Side-chain swaps in a nanobody against a Flavobacteriaceae HMA domain

The site on this HMA domain-containing protein from Flavobacteriaceae poses a mixed chemical problem. Strand, helix and loop lie side by side, placing greasy side chains among carboxylates, hydroxyls and backbone groups. A binder must cover the nonpolar surface without leaving buried polar groups short of partners. The binder here is a nanobody of 120 residues, numbered sequentially along its chain, as is the target. All structures and binding outcomes come from computational prediction, not from measurement.

Target sequence: MEQLQTITFGVQGNCGMCKSTIEKSVNSVNGVSNSVWESEKKEIEISFNASKTNETAIHNAIAASGYRTDIVPENEEAYKNLPGCCKYTK

Starting nanobody: EVQLVESGGGLVQAGGSLRLSCAASGFTSSIYITTWYRQAPGKEREWVAAIDSNGSPIYADSVKGRFTISRDNSKNTVYLQMNSLKPEDTAVYYCNVAILDESGRYKYYWGQGTQVTVSS

A model of the two together, with the target as the first chain:
């Protein structure tokens, strides 16, 4: 009983290190099968099972790693702990 | 035609409560996420709380424990219950909804805002 969805939304970030962290945080959410963050567009495309997870859990996971989404601002402490090259303009 | 109507703002004494409503109409797609923002004069717009289509909420730290976001799917309405109000909660409160377009991207709609004033 899978309810597979694919969504795309904005996530701030600068570089390949940001890509790795953002994708790892999203892929760690139970029910996410794949995620790809594009640095040029500053967007993430996520495939997930809606019966296992939900949209706010995904946004919150990204925000908790220090990266701002279109909906949820970054966790400030996590942002401060990002490497310098990952500190996007707020 | 998509419309968002905010209501429930007003003047209240510190320590008081207000309940804001965001009523949505004209949507042919399910509302994906509803978000409350607020903006005080001379300040940037601040995220307050969000609730997804499953009713799962998230809150800004500054309001956690005092505000509760909820939804009534039968009325296509999202509520923000604001308790223990402080003068620093004074702002125009805006409702924002996100729906998915045909490509799976967010399309955003904003209300016009409702004023909340908390007197000391």
């Amino acid at each position: 009983m899978e309810q597979l969805q694919t969504i795309t939304f904005g996530v701030q970030g600068n570089c390949g290190m940001c890509k790795s962290t953002i994708e790892k945080s999203v892929n760690s959410v139970n029910g996410v099968s794949n995620s790809v963050w594009e640095s040029e567009k500053k967007e993430i495309e996520i495939s997930f099972n809606a019966s296992k997870t939900n949209e706010t859990a995904i946004h919150n996971a990204i925000a908790a790693s220090g990266y701002r989404t279109d909906i949820v601002p970054e966790n400030e402490e996590a942002y401060k702990n990002l490497p310098g090259c990952c500190k996007y303009t707020k | 035609e998509v419309q968002l109507v905010e209501s429930g703002g007003g003047l209240v004494q510190a320590g008081g409560s207000l309940r804001l409503s965001c009523a949505a109409s004209g949507f042919t797609s399910s509302i994906y996420i509803t978000t409350w923002y607020r903006q005080a004069p001379g300040k940037e717009r601040e995220w307050v709380a969000a609730i997804d289509s499953n009713g799962s909420p998230i809150y800004a730290d500054s309001v956690k424990g005092r505000f509760t976001i909820s939804r009534d799917n039968s009325k296509n309405t999202v509520y923000l219950q604001m308790n223990s109000l402080k003068p620093e909660d004074t702002a125009v409160y805006y409702c924002n909804v996100a729906i998915l377009d045909e490509s799976g991207r967010y399309k955003y709609y904003w209300g016009q805002g409702t004023q909340v004033t908390v007197s000391s």

In the starting model, the nanobody's CDR3 lies along the target strand carrying I7, T8 and F9. CDR1 and CDR2 face the helix bearing target E55 and T56, and framework residue W47 meets the target loop from I71 to P73. Each mutant is made from, and compared with, the best design so far. Swaps always refer to the binder.

The first mutant combines D52G in CDR2 with Y106K in CDR3, and the modelled interface deteriorates. Binder D52 hydrogen-bonds to the side chain and backbone of target T56, whereas glycine only grazes the helix. The lysine keeps the tyrosine's contacts with target F9 and I71, and adds a salt bridge to D70 and a hydrogen bond to the T8 backbone. These gains, and the removal of a negative charge near target E55, apparently do not cover the losses, though neither swap can be blamed alone.

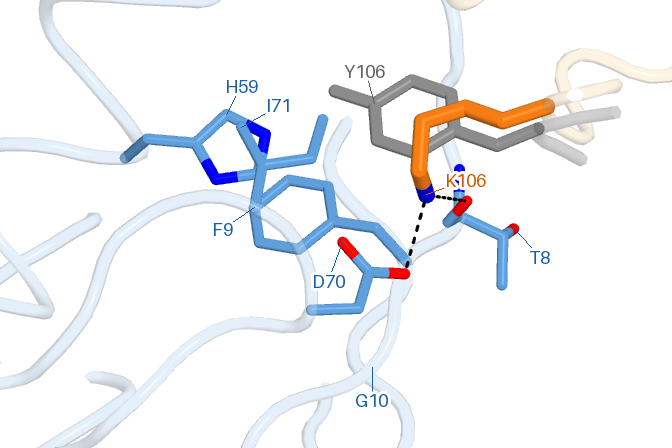
Y106K near target T8, F9, D70 and I71, with the old side chain in gray, the new one in orange and target residues in blue. The close-ups each come from a single predicted structure, whose polar contacts are dashed; a bond that most other predictions lack is treated as absent in the text.

The CDR2 swap I58L is predicted to be advantageous. Isoleucine rests against target T56 only, while leucine also reaches N60 and V72. The two are the same size, so moving the branch farther from the backbone probably lets the side chain fill the space between helix and loop. This mutant becomes the best design so far.

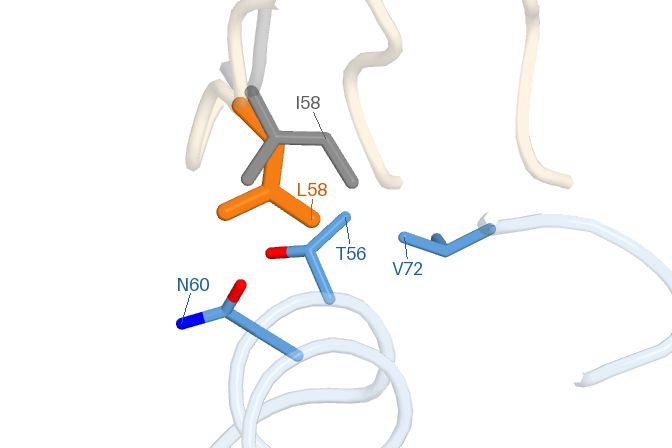
I58L with target T56, N60 and V72.

For I31Y in CDR1 together with I51L in CDR2, the predicted effect is strongly negative. Both isoleucines sit at the margin, I31 brushing target Q5 and E55 and I51 brushing T56. The mutant docks differently, with Y31 glancing off target K24 and L51 making no lasting contact. The loss of such faint contacts does not explain so large a change.

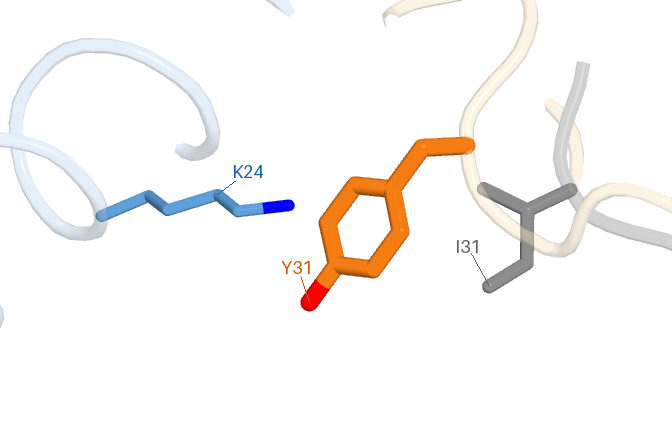
I31Y near target K24, with the old binder laid onto the new pose.

Y108W, in CDR3, is expected to reduce affinity sharply. The tyrosine lies against target D70 and I71 and hydrogen-bonds to D70, but with tryptophan no reliable binding arrangement emerges. The indole is bulkier and holds its donor in a different place, so it may fit this loop poorly.

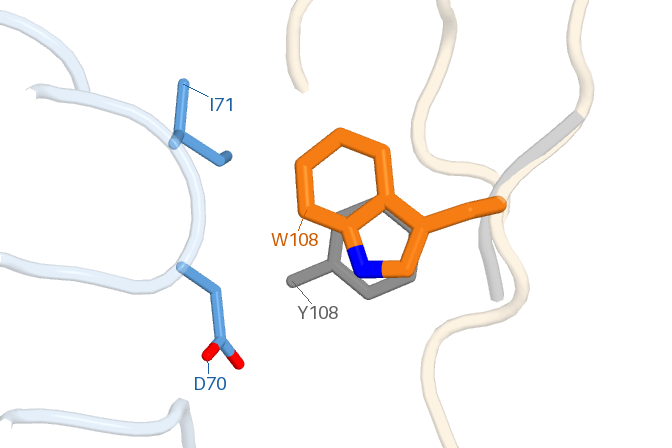
Y108W beside target D70 and I71, with the mutant laid onto the earlier pose.

Pairing I33R in CDR1 with G104N in CDR3 is predicted to be severely damaging. Binder I33 nestles against target E55 and I71, and G104 forms a main-chain hydrogen bond with T8. The mutant cannot be placed with confidence. Arginine could in principle pair with E55, but a long, charged side chain may be hard to accommodate beside I71. This mutant alone does not separate the two swaps.

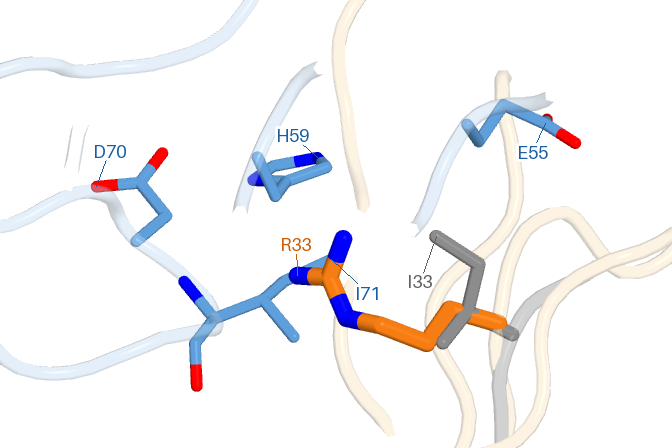
I33R among target E55, H59, D70 and I71, with the mutant laid onto the earlier pose.

With L100W and Y106F, both in CDR3, the modelled interface deteriorates badly. Binder L100 touches target I7, and Y106 covers F9 and I71. The mutant adds bulk at one position, removes a hydroxyl at the other and has no dependable docking geometry. Either change could be responsible.

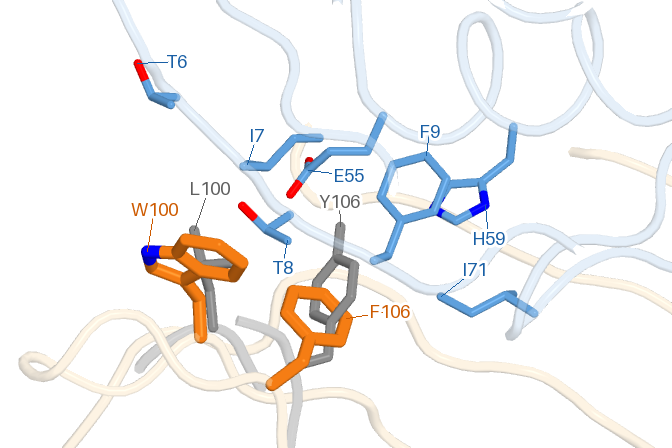
L100W and Y106F near target I7, F9 and I71, with the mutant laid onto the earlier pose.

L58V has a strongly negative predicted effect. The leucine's contacts with target T56, N60 and V72 give way to an uncertain placement of the whole nanobody. Valine is shorter and branches next to the backbone, so it probably cannot span the gap between helix and loop.

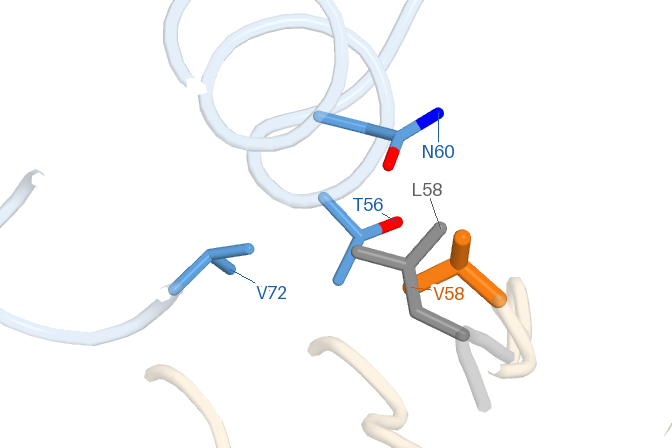
L58V with target T56, N60 and V72.

Y106F on its own is expected to reduce affinity greatly. The ring that lies on target F9 and I71 is retained, yet no convincing complex forms, so this swap could by itself account for the result with L100W. Only the hydroxyl is missing. It has no evident hydrogen bond at this stage, and the contacts leave the size of the effect unexplained.

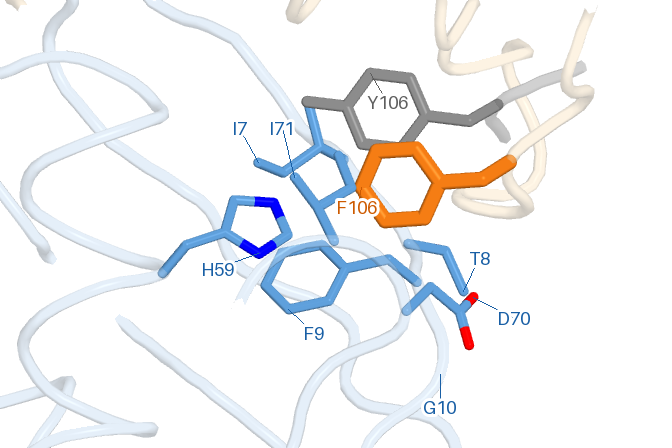
Y106F near target F9, H59 and I71, with the mutant laid onto the earlier pose.

The modelled interface deteriorates with S56V in CDR2. Valine preserves the backbone hydrogen bond to target T56 but replaces the serine's hydrogen bond to target N54 with simple contact. Binder L58 also loses touch with T56. A small polar side chain seems better suited to the start of this helix.

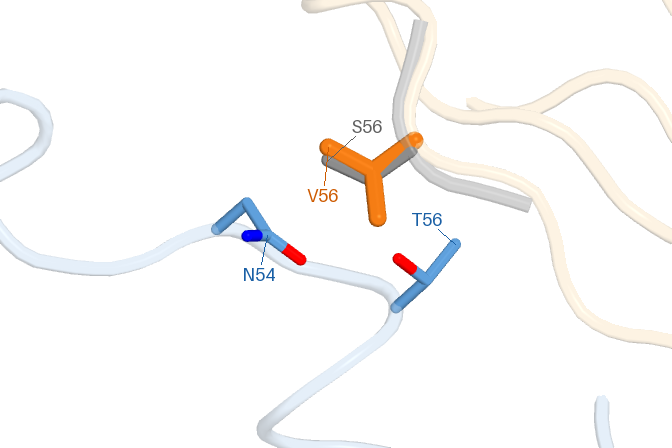
S56V with target N54 and T56.

S56A combined with L58V is predicted to be highly damaging. Alanine lacks the hydroxyl that bonds to target N54, valine shortens the side chain that reaches N60 and V72, and the docking becomes unreliable. Because L58V does this alone, the mutant says little about alanine.

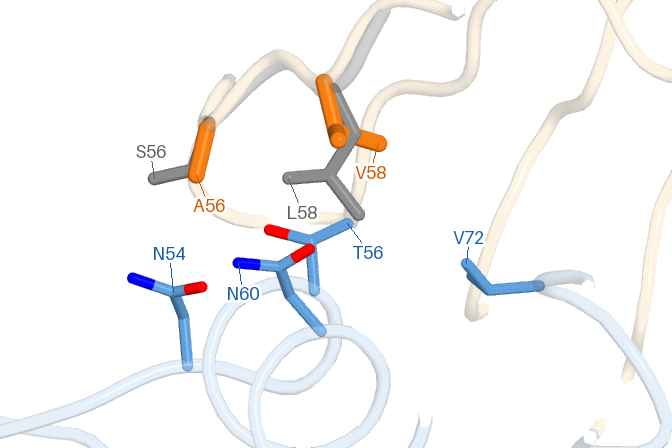
S56A and L58V near target N54, T56, N60 and V72, with the mutant laid onto the earlier pose.

Y32H in CDR1 together with G104N in CDR3 is expected to enhance affinity. In the best design so far, Y32 has no persistent contact, while the histidine lightly touches target E55. The asparagine keeps the main-chain bond to target T8 and adds contact with T6, plausibly extending the grip on the strand. Credit cannot be divided, but G104N is evidently acceptable here, which points to I33R as the likelier problem in the earlier pair. Both swaps are carried forward, and in this design binder Y106 also hydrogen-bonds to target E55.

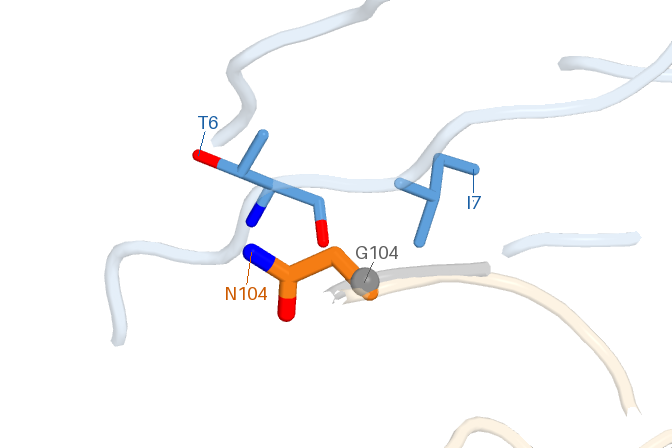
G104N with target T6 and I7.

The predicted effect of Y106Q is negative. Glutamine retains contact with target F9 and the hydrogen bond to E55, and it gains a main-chain bond to T8, but it no longer touches I71. Nearby, binder H32 engages E55 as I31 withdraws, and Y37 replaces W47 in bonding to the target I71 backbone. An amide can apparently do the tyrosine's polar work without matching its nonpolar coverage.

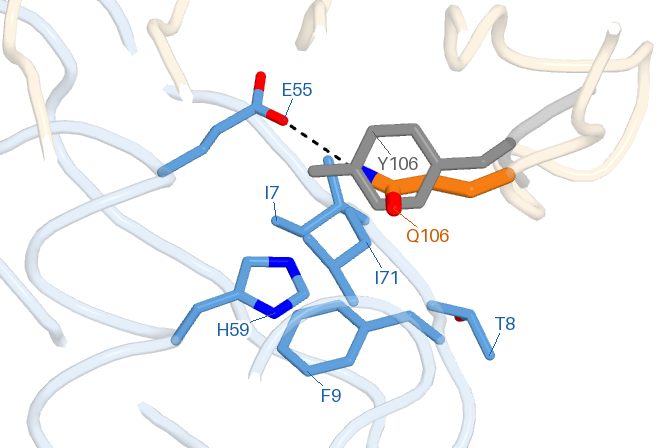
Y106Q among target T8, F9, E55 and I71.

When L58K is combined with Y106W, the modelled interface deteriorates drastically. The nanobody moves to another surface, where K58 meets target C15 and M17 and bonds to the C85 backbone, and W106 lies against L82 and P83. Both positions give up their former partners, including V72 and F9. The new contacts more likely reflect displacement than a useful second site.

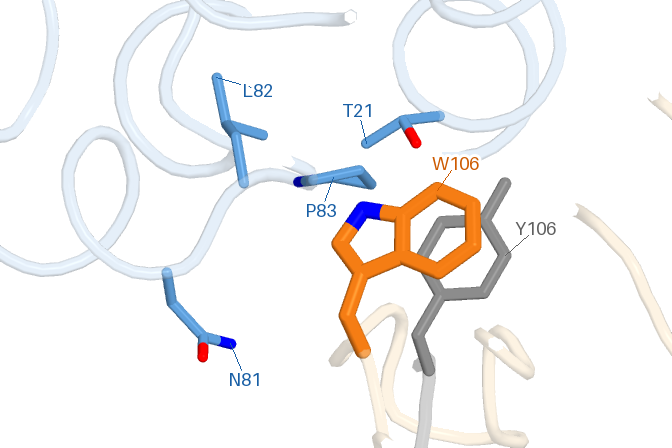
Y106W near target L82 and P83, with the old binder laid onto the new pose.

L58Y is predicted to be very damaging, and it leaves no trustworthy model of the complex. The space that leucine occupies among target T56, N60 and V72 is probably too confined for a rigid aromatic ring. Together with the valine result, this suggests a narrow tolerance for size.

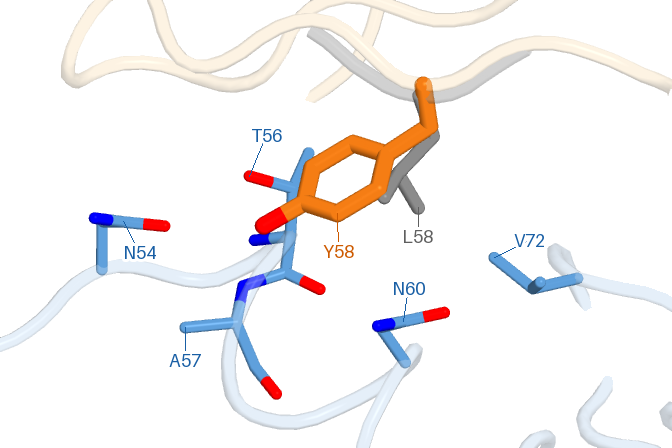
L58Y near target T56, N60 and V72, with the mutant laid onto the earlier pose.

With N54S in CDR2 and L100V in CDR3, the modelled interface improves. Both side chains shrink and neither adds a contact: the serine only skims the target's N54, and the valine sits more loosely on target I7 than leucine does. Elsewhere, binder H32 gains a hydrogen bond to target E55, the S56 hydroxyl switches from target N54 to T56, and I31 draws away. Y106 now bonds to target H59 as well as E55. The benefit may therefore be indirect, through better seating on the helix, and belongs to the pair. This mutant is the new best design so far.

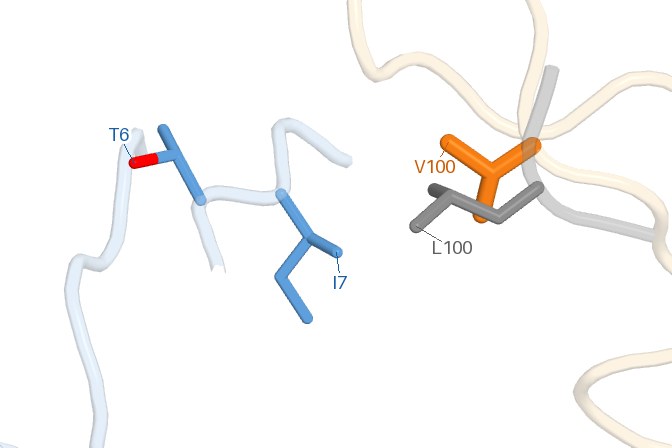
L100V with target T6 and I7.

I33V together with Y106W is expected to reduce affinity substantially, and the binding geometry becomes uncertain. Valine trims the side chain that meets target E55 and I71. Tryptophan enlarges the ring on F9 and I71 and lacks the hydroxyl available to E55 and H59. Both mutants containing Y106W fare badly, although it is never tested alone.

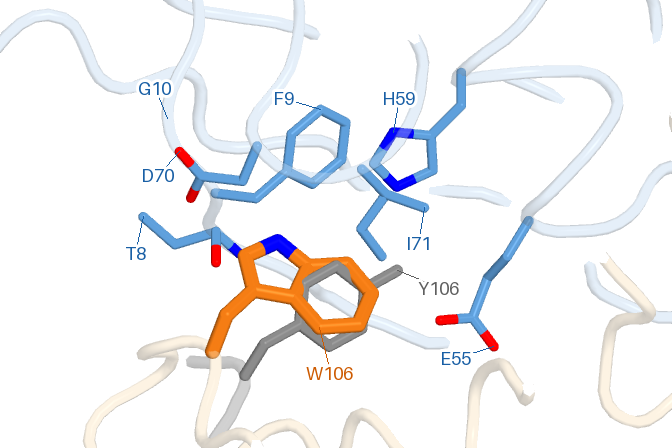
Y106W among target F9, E55, H59 and I71, with the mutant laid onto the earlier pose.

For I51Y with Y106R, the predicted effect is heavily negative. The nanobody adopts another orientation, in which position 51 loses its faint contact with target T56. The arginine leaves the tyrosine's site, contacts target G10 and forms salt bridges with E43 and D70. As with lysine, new charge pairs at position 106 do not bring a better prediction, though a second swap again clouds the cause.

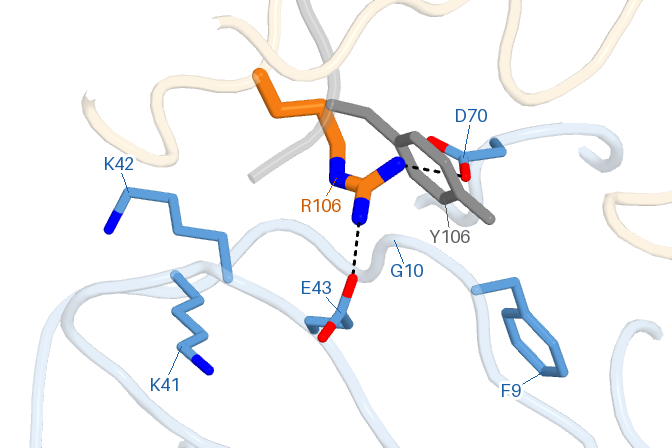
Y106R near target G10, E43 and D70, with the old binder laid onto the new pose.

Y106N is predicted to be damaging. The short amide only grazes target T8, F9, E55 and I71, losing the tyrosine's close fit and its hydrogen bonds to E55 and H59. Binder H32 also releases E55, while I31 regains target Q5. Asparagine probably lacks the reach to join strand, helix and loop. The contacts do not explain why both amides cost less than phenylalanine, which is tested in an earlier design.

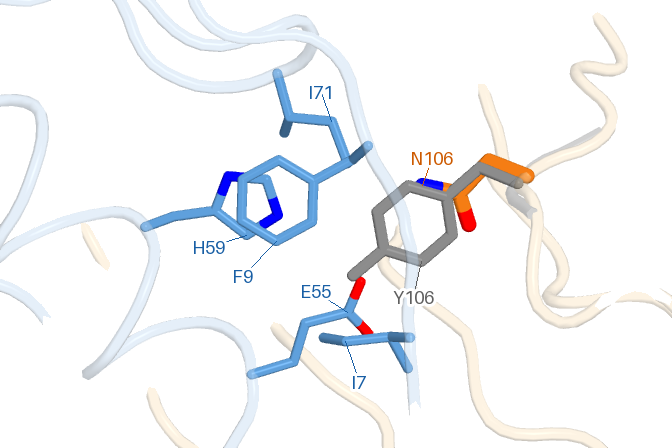
Y106N among target F9, E55, H59 and I71.

The modelled interface deteriorates severely with L58F and Y108D, and no well-defined complex results. Phenylalanine puts another ring into the leucine's space by target T56, N60 and V72. Aspartate removes the ring that covers target I71 and may bring negative charge close to D70. Either is a plausible cause.

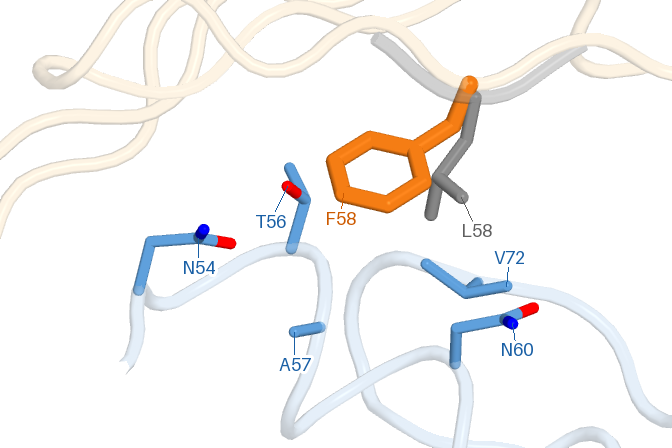
L58F near target T56, N60 and V72, with the mutant laid onto the earlier pose.

The best design overall carries Y32H, N54S, I58L, L100V and G104N. Its interface is predicted with confidence and is far better than that of the starting model.

Final nanobody: EVQLVESGGGLVQAGGSLRLSCAASGFTSSIHITTWYRQAPGKEREWVAAIDSSGSPLYADSVKGRFTISRDNSKNTVYLQMNSLKPEDTAVYYCNVAIVDESNRYKYYWGQGTQVTVSS

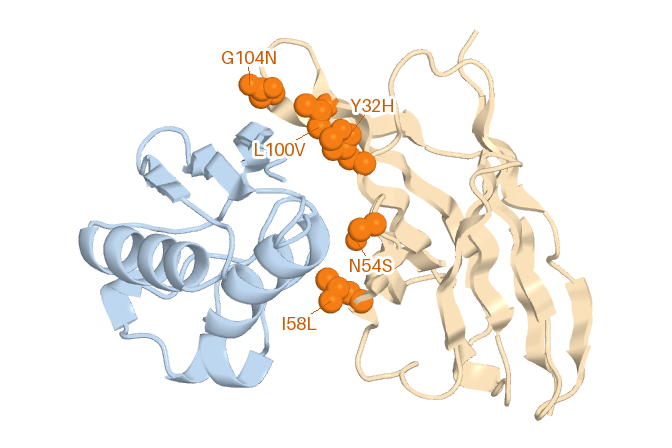
The whole final complex, with the target in pale blue, the binder in pale orange and side chains that differ from the start as orange spheres.

The predictions favor a binder that joins the target's strand, helix and loop with closely fitted side chains. The clearest preferences are leucine at binder position 58, between target T56, N60 and V72; tyrosine at 106, covering F9 and I71 while bonding to E55 and H59; and tyrosine at 108, against I71. Binder I33 and W47 complete the cover of the loop, although I33 is only changed in pairs and W47 is never varied.

Around this core, the favored design offers hydrogen-bonding groups to the helix, with binder H32 at target E55 and binder D52 and S56 at target T56. Along the strand, binder N104 touches T6 and pairs its backbone with T8, and R105 forms a salt bridge with E43. Smaller residues at binder positions 54 and 100 are favored as a pair. The predictions argue against shortening L58 or making it aromatic, enlarging Y108, putting valine in place of S56, and replacing Y106, even with phenylalanine. No mutant that introduces lysine, arginine or aspartate improves the prediction, even where new salt bridges form.